Researcher: The target is a pyridoxamine 5'-phosphate oxidase family protein from Nocardia, possibly one domain of it: MAGSEETPASGAGTRLTVGIERAEALRLLAAAPFGRIVFTHDALPAVRPVNHVIGADGSIVFCTRLSAGLVPASGRSVIVAYQADDIDPVRRTGWSVLAIGPAHTIAAGELAAEYARRLGTWDDPAGAVLGMEPTLVSGTRMIEEAAV

The starting binder is a nanobody: QVQLVESGGGLVQAGGSLRLSCAASGRTFRVASMGWFRQAPGKEREIVGAIKTIFGSTYYADSVRGRVTISRDYAQNTVYLQMNSLKPEDTAVYYCAATRIFGDLSDLGEEDYDYWGQGTQVTVSS

The predicted pose of the binder on its target:
Amino acid sequence: MAGSEETPASGAGTRLTVGIERAEALRLLAAAPFGRIVFTHDALPAVRPVNHVIGADGSIVFCTRLSAGLVPASGRSVIVAYQADDIDPVRRTGWSVLAIGPAHTIAAGELAAEYARRLGTWDDPAGAVLGMEPTLVSGTRMIEEAAV
Amino acid sequence: QVQLVESGGGLVQAGGSLRLSCAASGRTFRVASMGWFRQAPGKEREIVGAIKTIFGSTYYADSVRGRVTISRDYAQNTVYLQMNSLKPEDTAVYYCAATRIFGDLSDLGEEDYDYWGQGTQVTVSS
């Protein structure tokens, strides 16, 4: 019985990391099922997964439990990051998008109620609706380069 | 499907102040920004400034920079134009406008605004 099977010498292709232009990065983020808000809480970094939608003015809108430390009661803005991705853990391909910019609470009213409804019932009734401007946007795509 | 109603216009002496209001109603959920425009007699309509509806960032035309402030009351769905140090050349009909097109406010022109109010007269006496 012939006993050897050659493993493919380079069965896995080369992994490349390429940048994603702002418009494409925002489109990918908009289509993602959820993201992660990154903020400072008690002088430490914090991360929280949330559902999001893109608001009419291009803001990233999300709803979460009262965002202690995200926005002061006075309605001031705070700088946060928002991240979304879609990565295949087996193939190690996909994309990651990070947006950075100021965020604030959208005051209770018709606008906030409409966004809360679109964000679904996953949100706590005592939650706050926040809007973030994606001032700085970066994206990377991990691709598998096909062998020639 | 968006109605805009301006108020607060009137007669004011030079150097005075005036606050205009624009109440929005209807399907305002889709509005990306609101702007204030003005048209003096015999002149073309020009932008005064604009505000993004969710984030609240603002843009002001050079001719009024430092003398006007645009703000928004989310609960009342109202946008304000505070005008200070008024001059006779500020005499015009002032219009509130709204658009569903988002982007940098400085890149949006009159033709990008879909909804318009009826206008309110501001007259600045010398």
């Amino acid at each position: 019985m012939a006993g050897s099977e050659e493993t493919p010498a380079s069965g896995a292709g080369t992994r490349l990391t390429v940048g994603i232009e702002r418009a494409e990065a925002l489109r990918l983020l908009a289509a993602a099922p959820f993201g992660r808000i990154v903020f400072t809480h008690d002088a430490l970094p914090a991360v929280r997964p949330v559902n999001h939608v893109i608001g009419a003015d291009g803001s990233i809108v999300f709803c979460t439990r009262l965002s202690a430390g995200l926005v002061p009661a006075s309605g001031r803005s705070v700088i946060v990051a928002y991240q979304a991705d879609d990565i295949d853990p087996v193939r190690r391909t996909g994309w990651s998008v990070l947006a950075i910019g100021p965020a604030h609470t959208i005051a209770a009213g018709e606008l906030a109620a409409e966004y809360a409804r679109r964000l679904g019932t996953w949100d706590d009734p005592a939650g706050a609706v926040l809007g973030m401007e994606p001032t700085l946007v970066s994206g990377t795509r991990m691709i598998e380069e096909a062998a020639v | 499907q968006v109605q805009l109603v301006e108020s607060g216009g009137g007669l004011v002496q030079a150097g005075g102040s005036l606050r205009l209001s624009c109440a929005a109603s209807g399907r305002t959920f889709r509005v990306a920004s609101m702007g204030w425009f003005r048209q003096a007699p015999g002149k073309e309509r020009e932008i005064v400034g604009a505000i993004k509806t969710i984030f609240g960032s603002t843009y002001y035309a050079d001719s009024v920079r430092g003398r006007v402030t645009i703000s928004r009351d989310y609960a009342q769905n109202t946008v304000y134009l505070q005008m200070n140090s008024l001059k006779p050349e500020d005499t015009a009909v002032y219009y509130c406008a709204a658009t569903r097109i988002f982007g940098d406010l400085s890149d949006l022109g009159e033709e990008d605004y879909d909804y318009w109010g009826q206008g309110t007269q501001v007259t600045v006496s010398s």

Numbering runs sequentially along each chain, without an antibody scheme. Where is the site?

Modeller: It spans the target's Ala56–Asp57 loop, nearby strand and loop residues including Ser59, His104, Ile106 and Glu133, and a helix bearing Glu110, Leu111, Glu114, Tyr115 and Arg118. All structures and outcomes here are computed predictions, not laboratory measurements.

Researcher: The first trial changes the binder's alanine 32 to threonine in CDR1, where it rests against target Asp57. Is that a downgrade from the start?

Modeller: Yes, a predicted downgrade. The variant cannot be placed reliably, so tight space is only a possible explanation.

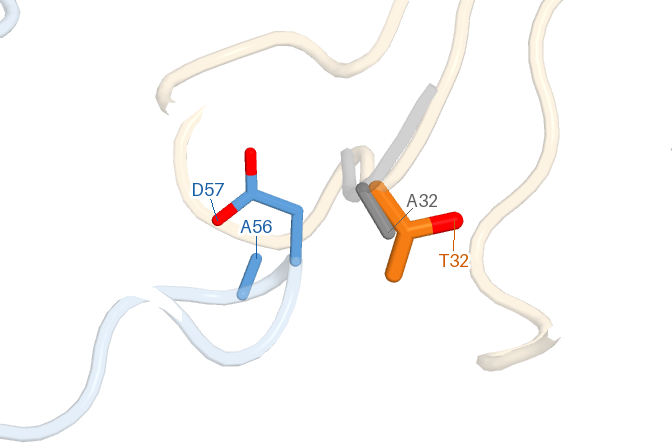
Alanine 32 to threonine, with the old side chain gray, the new one orange, and target Ala56 and Asp57 blue. These views use one predicted model apiece and draw its polar contacts as dashes; the text counts only contacts that most of the models share.

Researcher: In CDR2, Lys52 touches target Asp57 and forms a salt bridge with Glu133. How does lysine 52 to tyrosine stack up?

Modeller: Far behind in predicted binding, with no dependable arrangement. Removing a positive charge between acidic residues is a plausible cause.

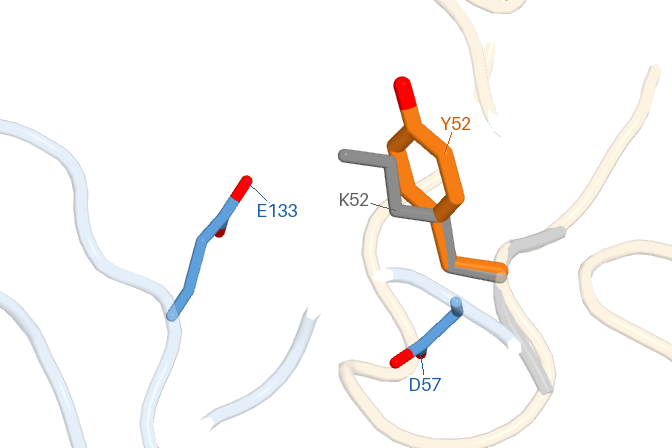
Lysine 52 to tyrosine, overlaid on the earlier pose beside target Asp57 and Glu133.

Researcher: Next come arginine 30 to aspartate in CDR1 and phenylalanine 102 to methionine in CDR3. Arg30 grazes target Ala56, while Phe102 lies against target Asp57 and Gly58. Does the pair weaken binding?

Modeller: No, it strengthens predicted binding, and both mutations enter the running best. Asp30 still only grazes Ala56, and Met102 meets Ala56 and Asp57. Flexible methionine may follow the loop better, but this trial cannot divide the credit.

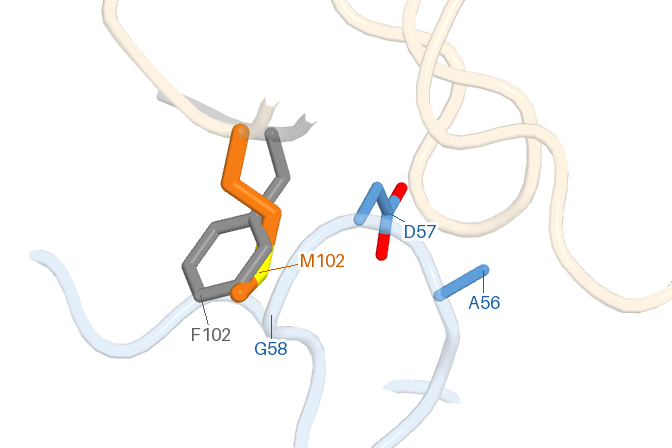
Phenylalanine 102 to methionine beside target Ala56, Asp57 and Gly58.

Researcher: CDR2's Ile54 nestles among target Gly55, Asp57, Ser59, Ile106 and Tyr115, with backbone hydrogen bonds to Asp57 and His104. Is isoleucine 54 to histidine a downgrade?

Modeller: Yes, a large predicted downgrade. Histidine hydrogen-bonds to Tyr115 and reaches target Ala56 and Leu111, but loses Gly55, Ser59, Ile106 and the His104 bond. Its polar ring probably fits this space poorly.

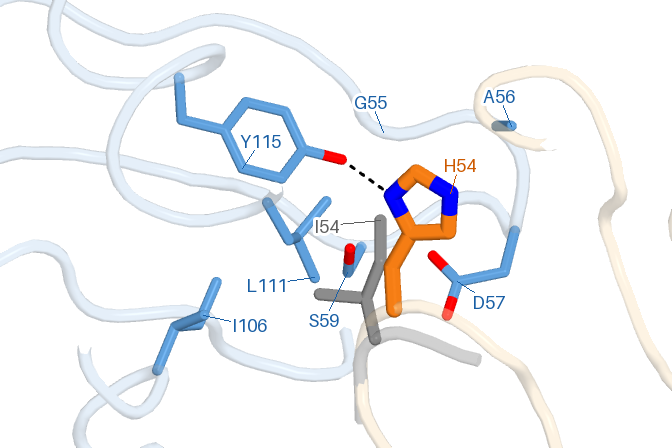
Isoleucine 54 to histidine among target Asp57, Ser59, Ile106 and Tyr115.

Researcher: How does isoleucine 54 to serine, in that same space, compare with the running best?

Modeller: It is predicted to fall behind. Serine keeps the backbone bonds and hydrogen-bonds to target Tyr115, but most packing disappears, as does binder Lys52's salt bridge. A small polar group apparently cannot replace isoleucine's hydrophobic bulk.

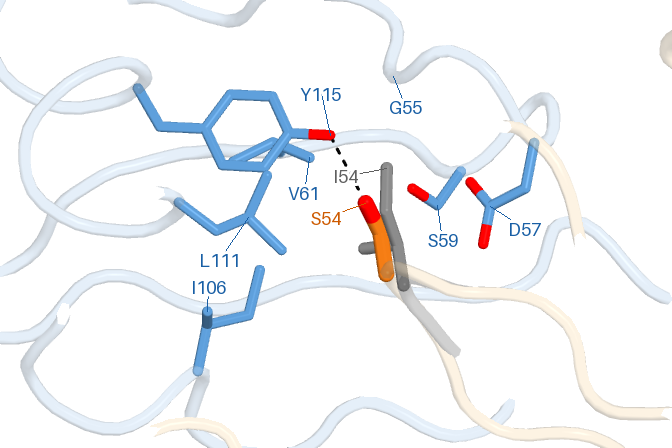
Isoleucine 54 to serine among target Asp57, Ile106 and Tyr115.

Researcher: CDR1's Thr28 has no consistent target partner. Does threonine 28 to isoleucine weaken binding?

Modeller: No, predicted binding strengthens, and the mutation stays. Ile28 only brushes target Glu110, but binder Asn77 now hydrogen-bonds to that glutamate, and binder Phe29 meets it while leaving target Tyr115 and Arg118. The benefit may come indirectly, through repositioning CDR1.

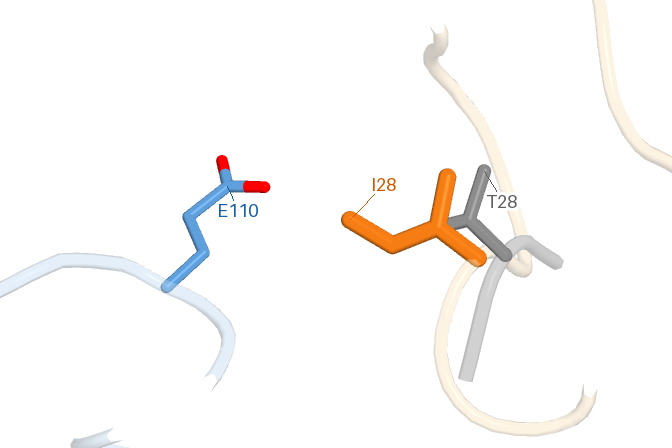
Threonine 28 to isoleucine near target Glu110.

Researcher: Beside Ile28, Phe29 now contacts target Glu110, Leu111 and Glu114. Is isoleucine 28 to asparagine with phenylalanine 29 to asparagine a downgrade?

Modeller: Yes, a predicted downgrade. Asn28 has no lasting contact, and Asn29 offers just a hydrogen bond to Glu114. Lost hydrophobic packing on the helix could explain it, though neither mutation is isolated.

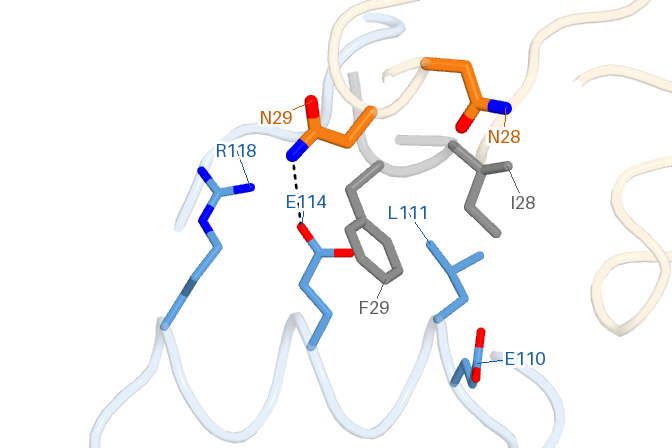
Isoleucine 28 and phenylalanine 29 to asparagine beside target Glu110, Leu111 and Glu114.

Researcher: Starting from those same helix contacts, how does phenylalanine 29 to valine stack up?

Modeller: Roughly level in the predictions, so phenylalanine stays. Valine touches target Leu111, Glu114, Tyr115 and Arg118, and binder Asp30 gains a salt bridge to Arg118. Meanwhile binder Phe55 trades target Pro102 and His104 for packing against Asp57 and Gly58. Gains and losses may cancel.

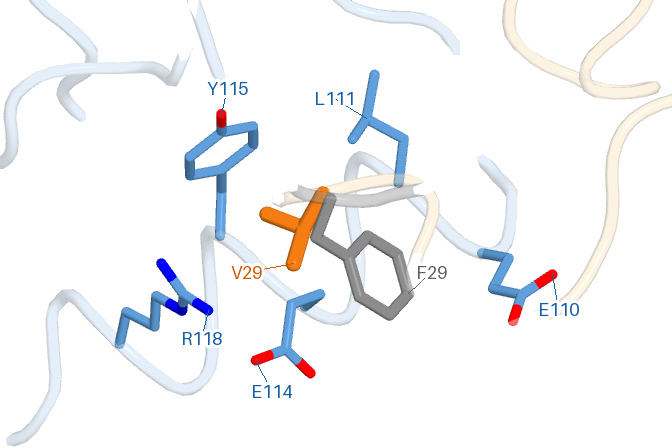
Phenylalanine 29 to valine beside target Leu111, Glu114, Tyr115 and Arg118.

Researcher: Does lysine 52 to histidine, at the contact with target Asp57 and Glu133, weaken binding?

Modeller: Yes, predicted binding drops sharply, and no trustworthy placement emerges. Histidine is mostly neutral, so, like tyrosine, it probably suits these acidic neighbours less than a flexible, positive side chain does.

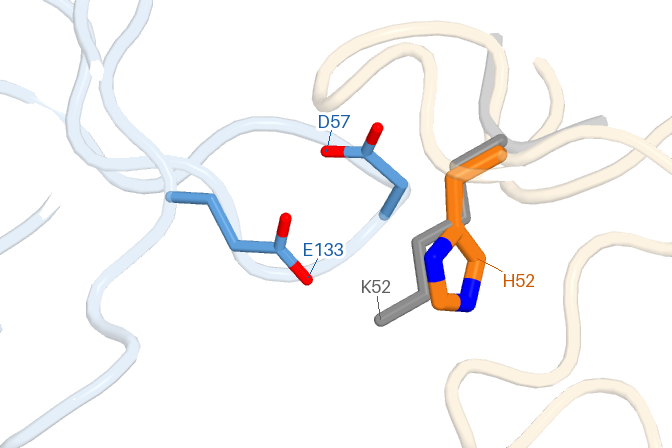
Lysine 52 to histidine, overlaid on the earlier pose beside target Asp57 and Glu133.

Researcher: Binder Ala32 touches target Asp57, and binder Ile54 touches target Gly55, Asp57, Ser59, Val61 and Tyr115. Is alanine 32 to tyrosine with isoleucine 54 to tyrosine a downgrade?

Modeller: Yes, a large predicted one, leaving the complex's geometry uncertain. Either bulky ring, or both, might crowd the target loop.

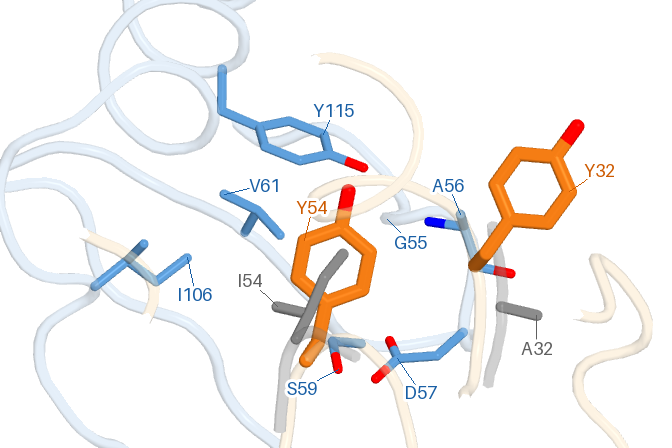
Alanine 32 and isoleucine 54 to tyrosine, overlaid on the earlier pose near target Asp57, Ser59 and Tyr115.

Researcher: CDR2's Phe55 lies against target Pro102, His104 and Glu133, with a backbone hydrogen bond to Asp57. How does phenylalanine 55 to isoleucine compare?

Modeller: It comes out ahead in predicted binding and joins the running best. Isoleucine keeps the backbone bond and sits against target Asp57, Ser59 and Glu133. Its compact, branched shape may fit closer to the loop.

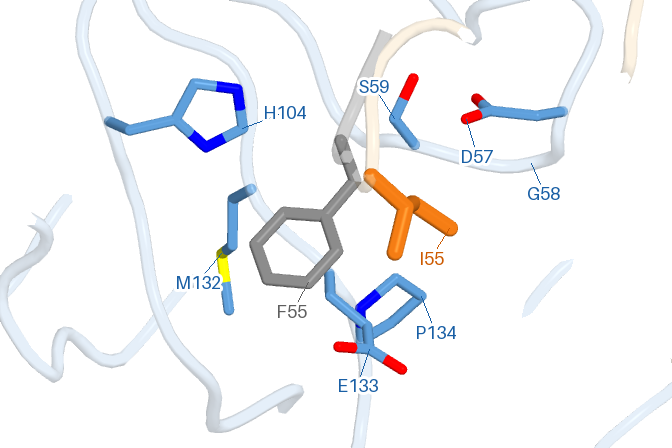
Phenylalanine 55 to isoleucine among target Asp57, Ser59, His104 and Glu133.

Researcher: Met102 currently touches target Asp57. Does returning methionine 102 to phenylalanine weaken binding?

Modeller: Yes, it is predicted to, although the ring contacts both Asp57 and Gly58. This isolates a preference for methionine that the contacts alone don't explain.

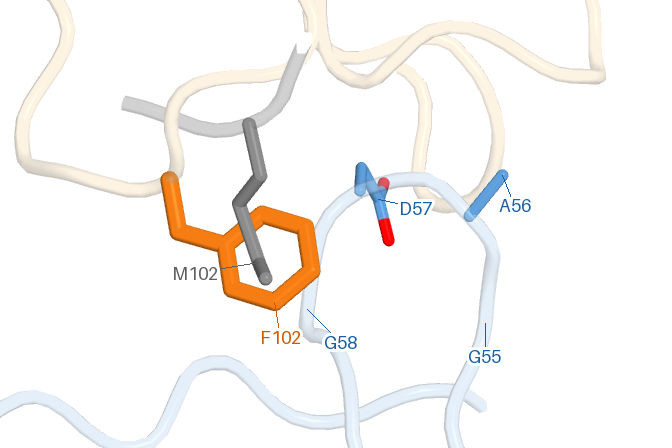
Methionine 102 to phenylalanine beside target Asp57 and Gly58.

Researcher: CDR1's Val31 skims target Ala56, while Ile55 meets target Asp57, Ser59 and Glu133. Is valine 31 to lysine with isoleucine 55 to leucine a downgrade?

Modeller: Yes, a large predicted downgrade. Lys31 remains peripheral, while Leu55 gives up packing against Asp57 and spreads toward target His104, Gly131 and Met132. Binder Ile54 and Tyr74 lose their hydrogen bonds to His104, which may outweigh new salt bridges elsewhere. Either mutation could be responsible.

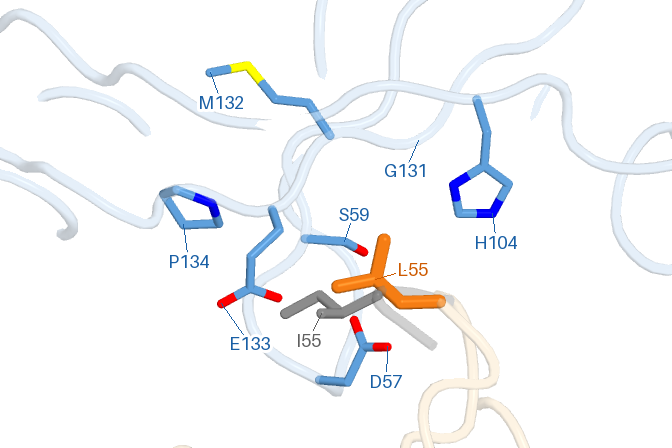
Isoleucine 55 to leucine among target Asp57, His104, Met132 and Glu133.

Researcher: Phe29 now touches target Glu114 and Arg118. How does phenylalanine 29 to valine stack up in this background?

Modeller: Ahead in the predictions, and it is carried forward. Valine keeps those partners and adds target Leu111 and Tyr115. The earlier, level trial had Phe55 in the binder instead of Ile55, so the benefit at the helix seems to depend on how CDR2 sits.

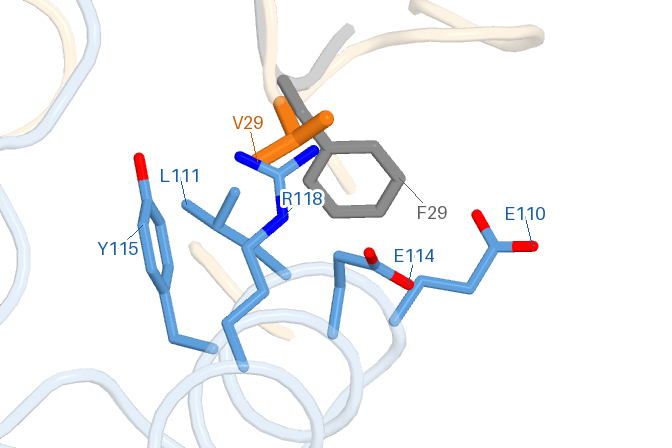
Phenylalanine 29 to valine against target Leu111, Glu114, Tyr115 and Arg118.

Researcher: Met102 now rests against target Asp57 and Gly58. Does methionine 102 to leucine weaken binding?

Modeller: No, predicted binding looks unaffected, and methionine stays. Leucine makes the same contacts, suggesting that either nonaromatic, hydrophobic side chain can cover this loop.

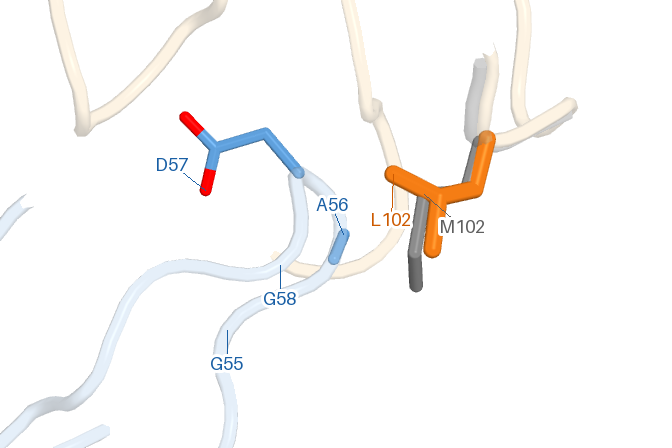
Methionine 102 to leucine beside target Asp57 and Gly58.

Researcher: Is valine 31 to leucine, at the glancing contact with target Ala56, a downgrade?

Modeller: Yes, a predicted downgrade. Leucine only skims Ala56 and Asp57, but the binder shifts, and its Val29 loses target Glu114, Tyr115 and Arg118. Salt bridges gained by binder Arg27 and Lys52 apparently cannot compensate.

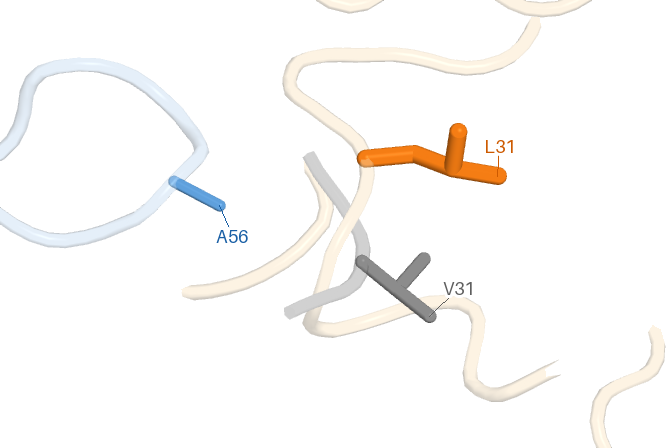
Valine 31 to leucine near target Ala56.

Researcher: Ile55 packs against target Asp57, Ser59 and Glu133, with its backbone bond to Asp57. How does isoleucine 55 to proline compare?

Modeller: Far behind in predicted binding. Those contacts give way to a backbone bond with target His104, while binder Ile54, Arg72 and Tyr74 lose their hydrogen bonds to that histidine. Proline lacks an amide hydrogen and restricts the backbone, which probably disrupts CDR2's fit.

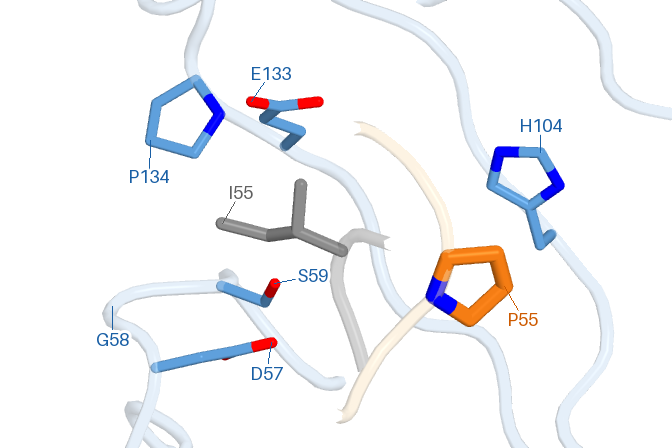
Isoleucine 55 to proline among target Asp57, Ser59, His104 and Glu133.

Researcher: Val29 sits among target Leu111, Glu114, Tyr115 and Arg118. Does valine 29 to leucine weaken binding?

Modeller: Yes, the predicted loss is large. Leucine retains only Leu111. Since the bigger phenylalanine is tolerated in earlier designs, shape is a likelier cause than size alone.

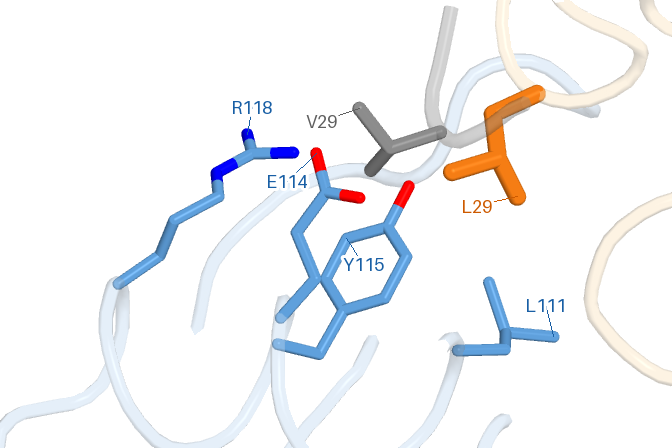
Valine 29 to leucine beside target Leu111, Glu114, Tyr115 and Arg118.

Researcher: Which design is best overall?

Modeller: It combines threonine 28 to isoleucine, phenylalanine 29 to valine, arginine 30 to aspartate, phenylalanine 55 to isoleucine and phenylalanine 102 to methionine. Its interface is confidently modelled, and its predicted binding is far better than the start's.

Its sequence is: QVQLVESGGGLVQAGGSLRLSCAASGRIVDVASMGWFRQAPGKEREIVGAIKTIIGSTYYADSVRGRVTISRDYAQNTVYLQMNSLKPEDTAVYYCAATRIMGDLSDLGEEDYDYWGQGTQVTVSS

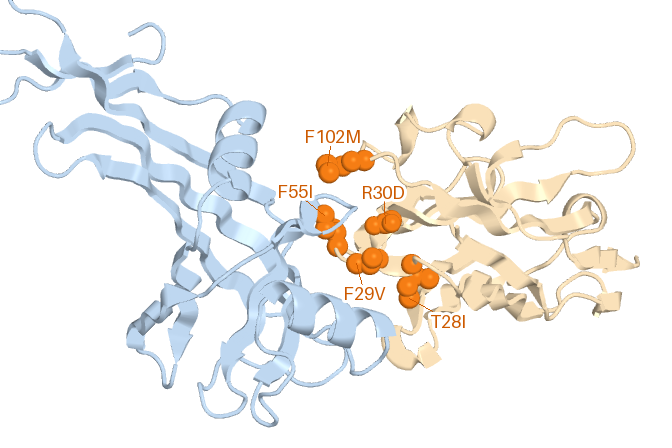
The final complex, with the target pale blue, the binder pale orange and side chains that differ from the start as orange spheres.

Researcher: What does this target want from a binder?

Modeller: The predictions favor close packing around target Asp57, hydrogen bonds to His104 and a snug fit on the helix. In CDR2, that means branched, hydrophobic isoleucines at 54 and 55, with backbone bonds from binder residues 53 to 55 to Asp57. Lysine is favored at 52, though its salt bridge is absent from the final model. The binder's framework takes part too: Arg72 and Tyr74 hydrogen-bond to target His104, and Asn77 to target Glu110.

In CDR1, the predictions favor Ile28 and Val29 against the helix, with compact Val31 and Ala32 beside the target loop. Asp30's own contribution is unknown. CDR3 position 102 does better with methionine than phenylalanine, and leucine serves about as well as methionine.

They argue against rings at binder positions 52 and 54, serine at 54, proline at 55, leucine at 29, and larger residues at 31 or 32. They also disfavor gaining a hydrogen bond or salt bridge at the cost of that close packing.